Client: The target is a VapC family toxin from a type II toxin-antitoxin system of an unclassified Sphingomonas: MIVVDASLAVKWFLTEPDSNLALDLLERAEPDLCGPHFLGQEVCRALVAAANARRVEAVTARSAIRVWLARIESGQMPLHPVDWRMVQRATNIAIDLGHPLADCIYLALAIELDCELATCDAKFQAKASAVYPRVRLLSDFN

The starting binder is a nanobody, numbered sequentially along its chain: DVQLQESGGGLVQAGGSLRLSCAASGSIDGFLSMGWWRQAPGKEREFVARIRVVGLTNLADSVKGRFTISIDSAENTLALQMNRLKPEDTAVYYCFAWLLGRYWGQGTQVTVSS

The two are predicted to dock like this:
């Protein structure tokens, strides 16, 4: 089981550095990829932002959102609940690391599930690996 | 369920060209990946070309510069343009689509004679 964050999952739907690596991971490991319910909203937010910034066509963003939500609804992208207790633990991690809360929600879930966290954020990986060694960059999933 | 039907296969001389088409019975909007795989006699099915939801294309090294993949969303079809064909391109070519599920066509024979 691997928790993915929004920085990685967005690469499935937007042309960015390492999008091919992200899609390769999805193809190989999709039964084992998961995230918090918050991931659902974060990917949608990024796709809407990309369309509003005209980095992608609106029709392309709408199609990507449809695919993303269909995969969540069908259970092909398992999303886990994060209760307020886990949010409080994520805030403590965020303050301790000096890092934004959103990324630390993914880390808190990976710790709770005792599994790897996959991210494309090198700054976050570097900070978080000091607290939880199972944080890996997408580039390291070869 | 989406059904995929290939067409455009046949016999061609080495150096020639063919265009394969794959028609989908339902909408292919929201595909994650669509592409072509091939299987030569006595060999495992191998990757040829794909186009992904973000418009990224990948081709196998053995076909780069010779094959081009494209999609026509209005016609609900996927195409493979095959140029400068070689005898080693002889195979059954399968259309593949990754939507919610994974779907395969029945295949179309391509035979390249020397």
């Amino acid at each position: 089981m691997i928790v993915v964050d929004a920085s990685l999952a967005v690469k499935w739907f937007l042309t960015e550095p390492d999008s091919n690596l992200a899609l390769d991971l999805l193809e190989r490991a999709e039964p084992d990829l998961c995230g918090p319910h918050f991931l659902g909203q974060e990917v949608c937010r990024a796709l809407v932002a990309a369309a509003n910034a005209r980095r992608v066509e609106a029709v392309t963003a709408r199609s990507a959102i449809r695919v993303w939500l269909a995969r969540i609804e069908s259970g092909q992208m398992p999303l886990h609940p994060v209760d307020w207790r886990m949010v409080q633990r994520a805030t403590n991690i965020a303050i301790d690391l000096g890092h934004p809360l959103a990324d630390c929600i993914y880390l808190a879930l990976a710790i709770e599930l005792d599994c790897e966290l996959a991210t494309c954020d090198a700054k976050f990986q570097a900070k978080a690996s000091a607290v939880y060694p199972r944080v890996r960059l997408l580039s390291d999933f070869n | 369920d989406v059904q995929l039907q290939e067409s455009g296969g046949g016999l061609v001389q080495a150096g020639g060209s063919l265009r394969l088409s794959c028609a989908a019975s339902g909408s292919i909007d929201g595909f994650l990946s669509m592409g072509w795989w091939r299987q030569a006699p006595g060999k495992e099915r191998e990757f040829v070309a794909r186009i992904r939801v973000v418009g990224l294309t990948n081709l196998a090294d053995s076909v780069k510069g010779r094959f081009t993949i494209s999609i026509d969303s209005a016609e609900n079809t996927l195409a493979l343009q095959m140029n400068r064909l070689k005898p080693e391109d002889t195979a059954v070519y399968y259309c593949f689509a990754w939507l919610l599920g994974r779907y395969w066509g029945q295949g179309t024979q391509v035979t390249v004679s020397s």

Where do they meet?

Consultant: Nothing here has been made or assayed, so every structure and outcome is a prediction. The site is mostly helical, taking in target residues from K11 to A29 and from T60 to Q76. In CDR2, the binder's R50 pairs with the target's E27, R52 with D24 and E27, and V53 and V54 rest against F13. L32 of CDR1 lies on the target's V67 and R71, while in CDR3, W98 covers L26 and E27, and L100 meets A70 and R71.

Client: Taking each step against the incumbent, the best design so far, what does G30→D do?

Consultant: It gives a poorer predicted binder. This CDR1 glycine only grazes the target's V67, and with aspartate the complex cannot be modelled reliably. The loop may need glycine's flexibility or small size.

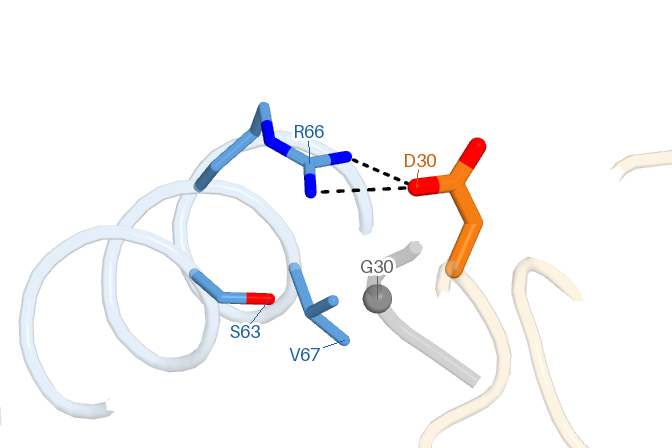
G30→D near the target's S63, R66 and V67, with the old side chain gray, the new one orange and target residues blue. Here and below, any dashes link polar atoms that lie close in one sampled model; the description keeps to bonds found in a majority of the models.

Client: And L99→M, in CDR3?

Consultant: That is predicted to be harmless but no gain, so leucine stays. Leucine just brushes the target's R71, and the methionine variant hydrogen-bonds to it through the backbone. These similarly sized, nonpolar side chains seem interchangeable here.

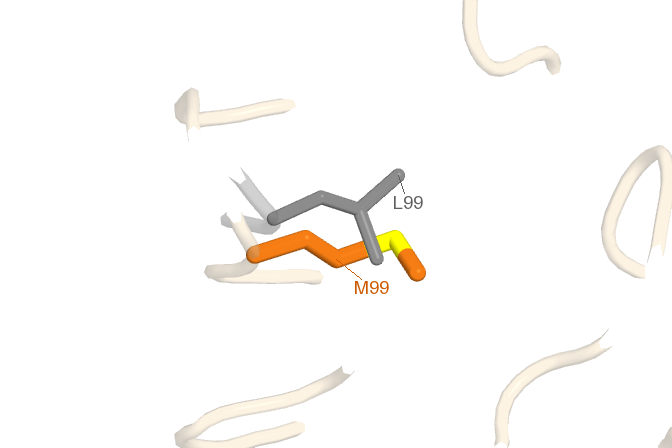
L99→M, with no target residue near enough to be drawn.

Client: What about R52→V?

Consultant: It is expected to reduce affinity. The CDR2 arginine hydrogen-bonds to the target's N20, lies along L23 and forms salt bridges with D24 and E27. The valine variant has no dependable placement, plausibly because it lacks both the reach and the polar tip.

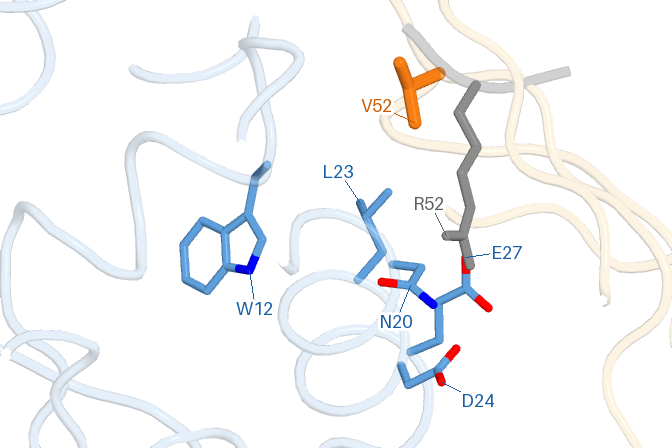
R52→V with the target's W12, N20, L23, D24 and E27.

Client: How does G101→T fare?

Consultant: The change is predicted to be harmful. The glycine makes only glancing contact with the target's Q76, and threonine leaves the binding mode uncertain. A branched side chain could strain the CDR3 turn, though the contacts don't settle it.

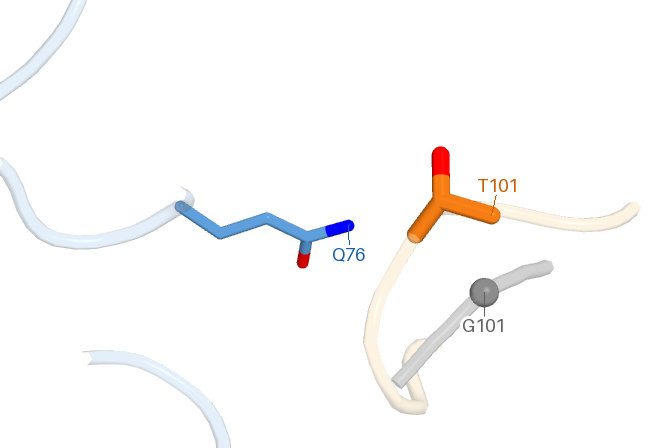
G101→T beside the target's Q76.

Client: Back in CDR1, G30→K?

Consultant: This is a poorer predicted binder. The light touch on the target's V67 gives way to no trustworthy arrangement. Since both charges fare badly, I suspect the cost lies in giving up glycine, although neutral replacements are untested.

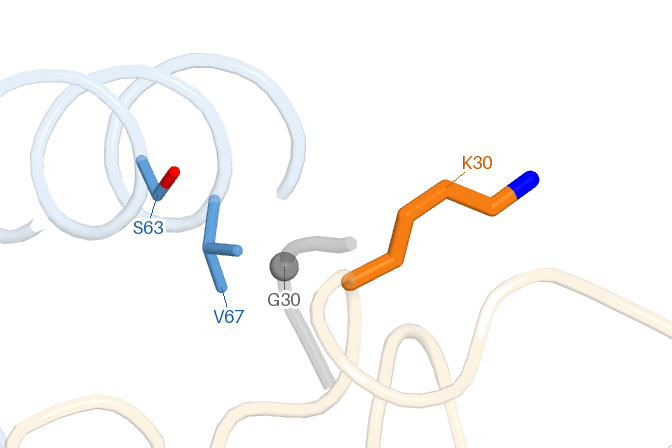
G30→K near the target's S63 and V67.

Client: What happens with N58→D?

Consultant: Affinity is expected to drop. The CDR2 asparagine hydrogen-bonds to the target's N20, and the aspartate variant has no well-defined fit. The shape is nearly the same, so the likely trouble is a negative charge near the target's D24.

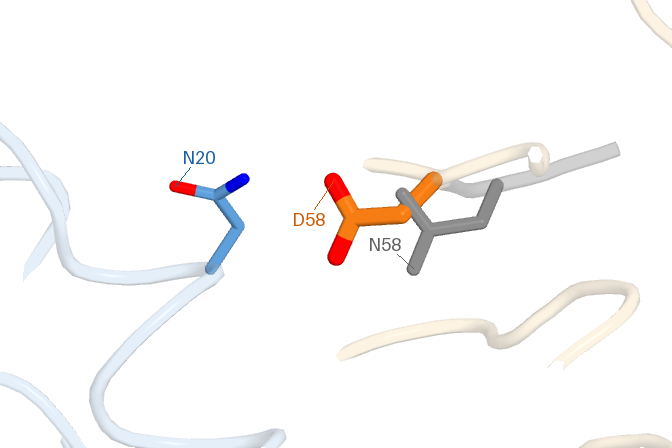
N58→D beside the target's N20.

Client: And V54→A?

Consultant: It is predicted to be harmful. This CDR2 valine nestles against the target's F13 and L14, whereas the alanine variant cannot be positioned with any certainty. A lone methyl group probably covers too little of that hydrophobic patch.

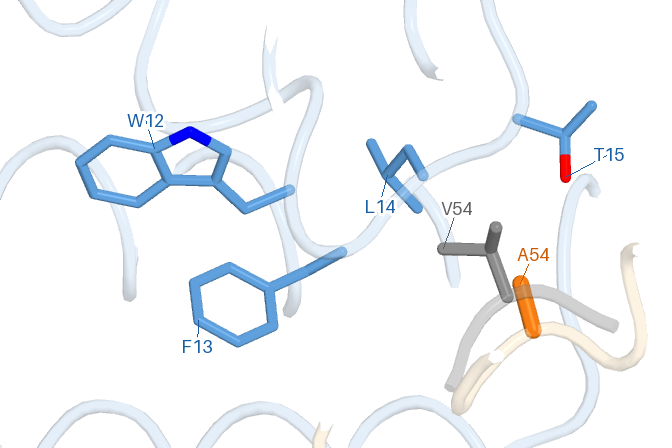
V54→A, laid onto the earlier design's pose, with the target's W12, F13, L14 and T15.

Client: What does W98→L do?

Consultant: It makes a better predicted binder and becomes the incumbent. Tryptophan spans the target's L26 and E27, while leucine keeps only L26. The binder's S33 now hydrogen-bonds to E27, and its R52 leaves the target's N20 for the backbone of K11 and L14. Binder L32 loses contact with target R71, and L100 its backbone bond to Q76. The smaller side chain may let the nanobody settle into a better register.

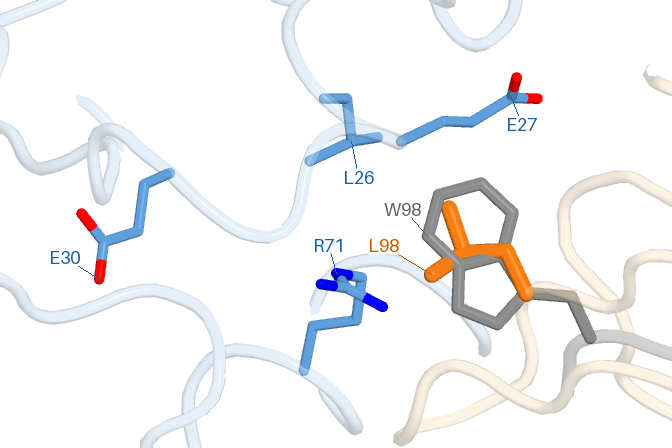
W98→L with the target's L26, E27, E30 and R71.

Client: On that background, L99→S?

Consultant: Expect reduced affinity. Leucine here has a backbone hydrogen bond to the target's R71, and serine keeps it. However, binder L32 parts from target L26, and binder L100 from S74. Nonpolar bulk at 99 may brace these neighbors.

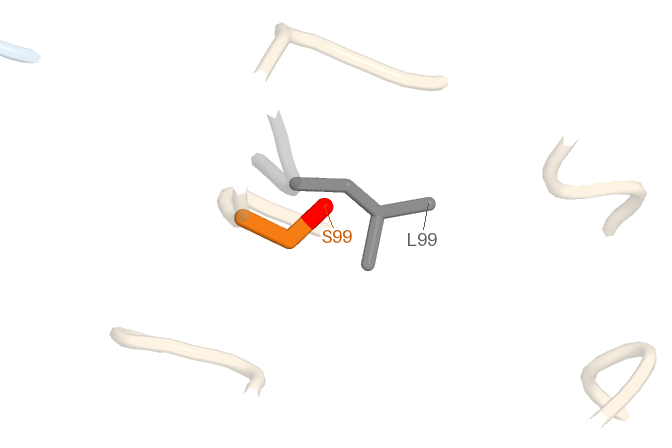
L99→S, with no target residue within drawing range.

Client: How about L98→E?

Consultant: That is a far poorer predicted binder, with no credible docked arrangement. Leucine's contact with the target's L26 is hydrophobic. Glutamate would put a charge there, close to the acidic E27 and E30 of the target, which probably repel it.

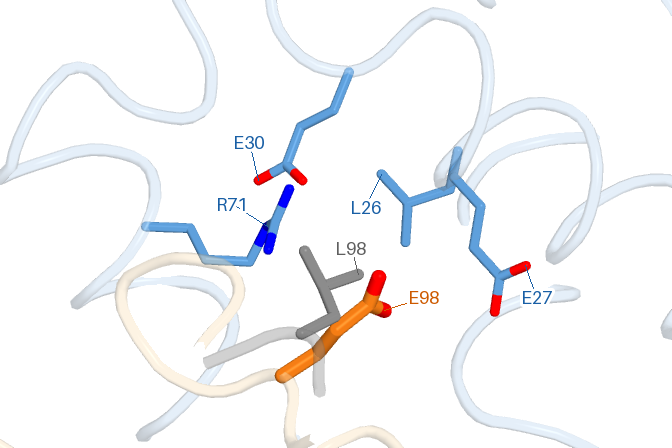
L98→E with the target's L26, E27, E30 and R71.

Client: And R52→Y?

Consultant: It is expected to reduce affinity sharply. In the incumbent, arginine lies against the target's L23 and hydrogen-bonds to the backbone of K11, W12 and L14. With tyrosine the complex is unresolved. A rigid ring with one hydroxyl presumably cannot replace a flexible chain tipped with several hydrogen-bond donors.

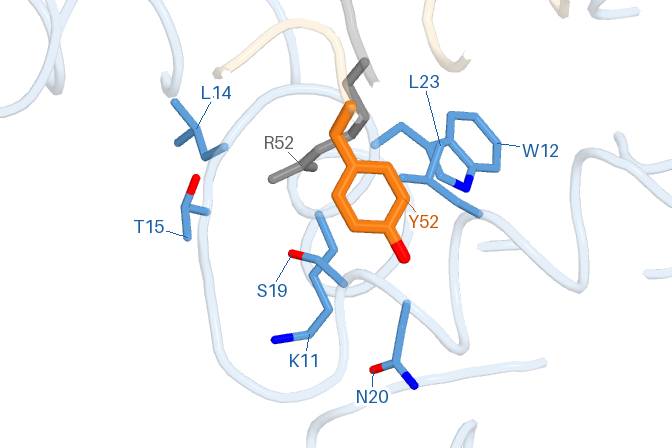
R52→Y among the target's K11, W12, L14, T15, S19, N20 and L23.

Client: What comes of S33→G?

Consultant: The step is predicted to be harmful. The CDR1 serine hydrogen-bonds to the target's E27, and glycine makes no lasting contact. Binder W37 and R50 move against E27, and R102 pairs with target D32. But binder L32, R52 and V54 lose their holds on L26, the K11 backbone and T60, respectively. The hydroxyl seems to help keep the interface aligned.

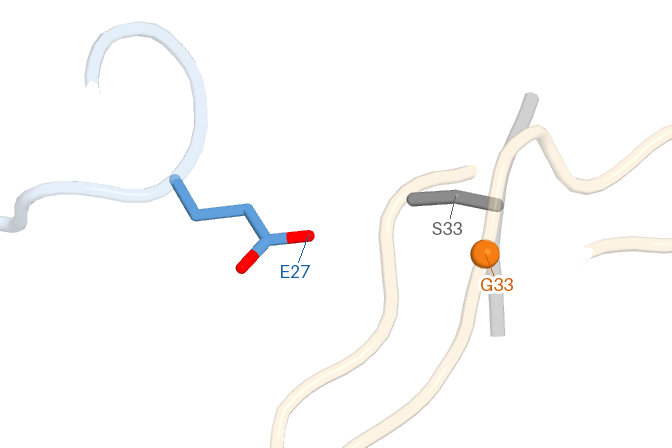
S33→G beside the target's E27.

Client: What of R102→Q?

Consultant: It yields a poorer predicted binder. This CDR3 arginine hydrogen-bonds to the backbone of the target's L26, E27 and R28 and leans on R28 and A29. Glutamine retains only the E27 bond, while binder L32 loses V67 and R52 loses the L14 backbone. Capping the end of that target helix apparently outweighs arginine's closeness to the like-charged R71.

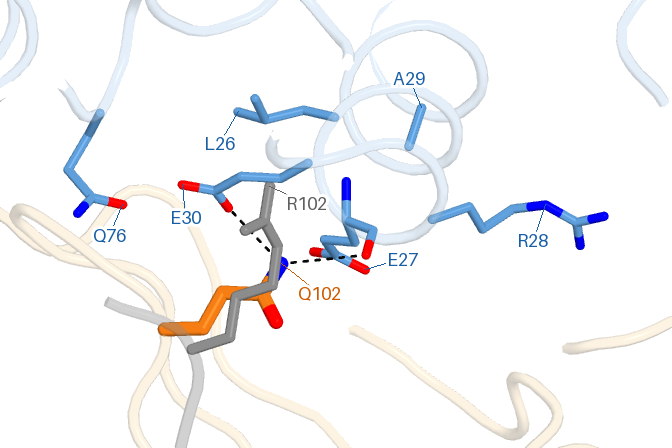
R102→Q with the target's L26, E27, R28, A29, E30 and Q76.

Client: And N58→K?

Consultant: This is expected to enhance affinity, and it is carried forward. Lysine keeps asparagine's contact with the target's N20 and adds a salt bridge to D24. Binder R50 gains contact with E27, R52 hydrogen-bonds to T15, and L56 shifts from T15 to S19, though L32 lets go of V67. Together with the aspartate result, this suggests the spot favors positive charge.

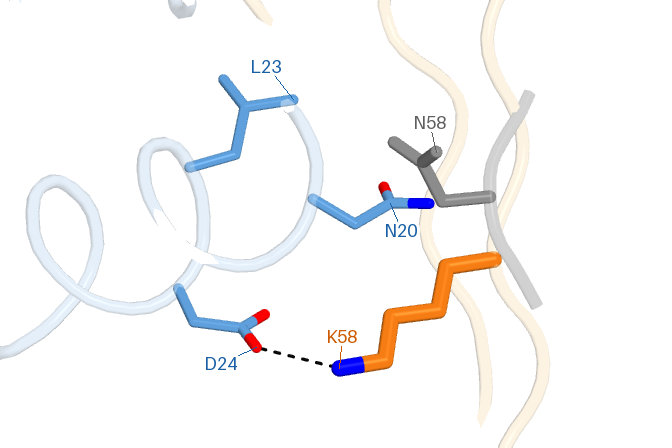
N58→K with the target's N20, L23 and D24.

Client: What does L99→W do?

Consultant: It is predicted to be helpful, giving a new incumbent. Tryptophan preserves the backbone bond to the target's R71 and also reaches V67, which binder L32 touches again. Size and hydrophobicity seem to matter here: serine falls short, methionine matches leucine, and the indole covers additional target surface.

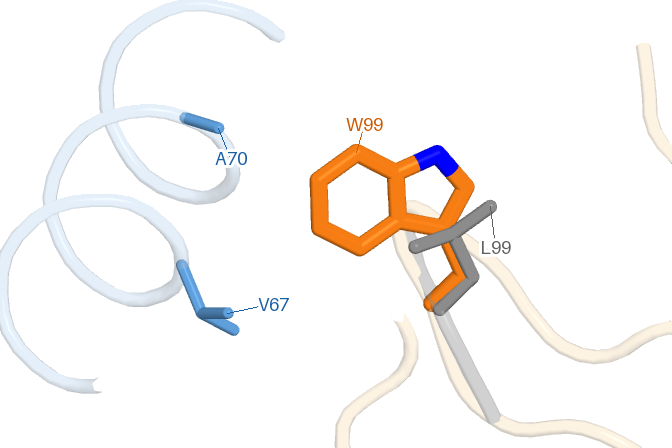
L99→W with the target's V67 and A70.

Client: And R52→P?

Consultant: That is expected to reduce affinity. Proline still meets the target's L23, but gives up arginine's hydrogen bonds to T15 and the backbone of K11, W12 and L14. Binder V54 gains F13 and L14, and D29 pairs with target R66, while L32 leaves L26 and L56 leaves S19 and N20. The new contacts seemingly cannot make up for a residue that donates no hydrogen bonds.

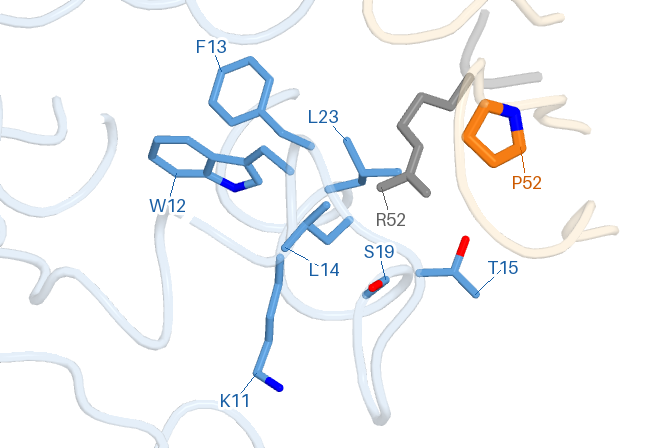
R52→P among the target's K11, W12, F13, L14, T15, S19 and L23.

Client: Which design is best overall?

Consultant: The one carrying N58→K/W98→L/L99→W. It is a far better predicted binder than the start, and its interface is modelled with confidence.

Its sequence is: DVQLQESGGGLVQAGGSLRLSCAASGSIDGFLSMGWWRQAPGKEREFVARIRVVGLTKLADSVKGRFTISIDSAENTLALQMNRLKPEDTAVYYCFALWLGRYWGQGTQVTVSS

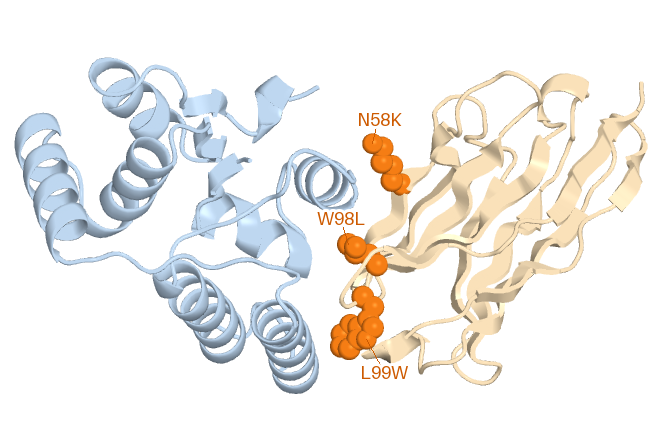
The whole final complex, with the target pale blue, the binder pale orange and side chains that differ from the start as orange spheres.

Client: So what does this target want from a binder?

Consultant: The predictions favor positive charge and hydrogen-bond donors facing the target's N20, D24 and E27, supplied by the binder's R50, K58 and S33. They favor arginine at binder positions 52 and 102, where it bonds to the target's backbone around K11 to L14 and L26 to R28.

Nonpolar side chains carry the rest: leucine rather than tryptophan at binder position 98 against the target's L26, a large aromatic at 99 against V67, and L32 and L100 alongside, with valine preferred to alanine at 54. They argue against acidic residues at 58 and 98, trimming 33 or 99, and replacing either backbone-binding arginine. The glycines at 30 and 101 also look best left alone, although they hardly contact the target.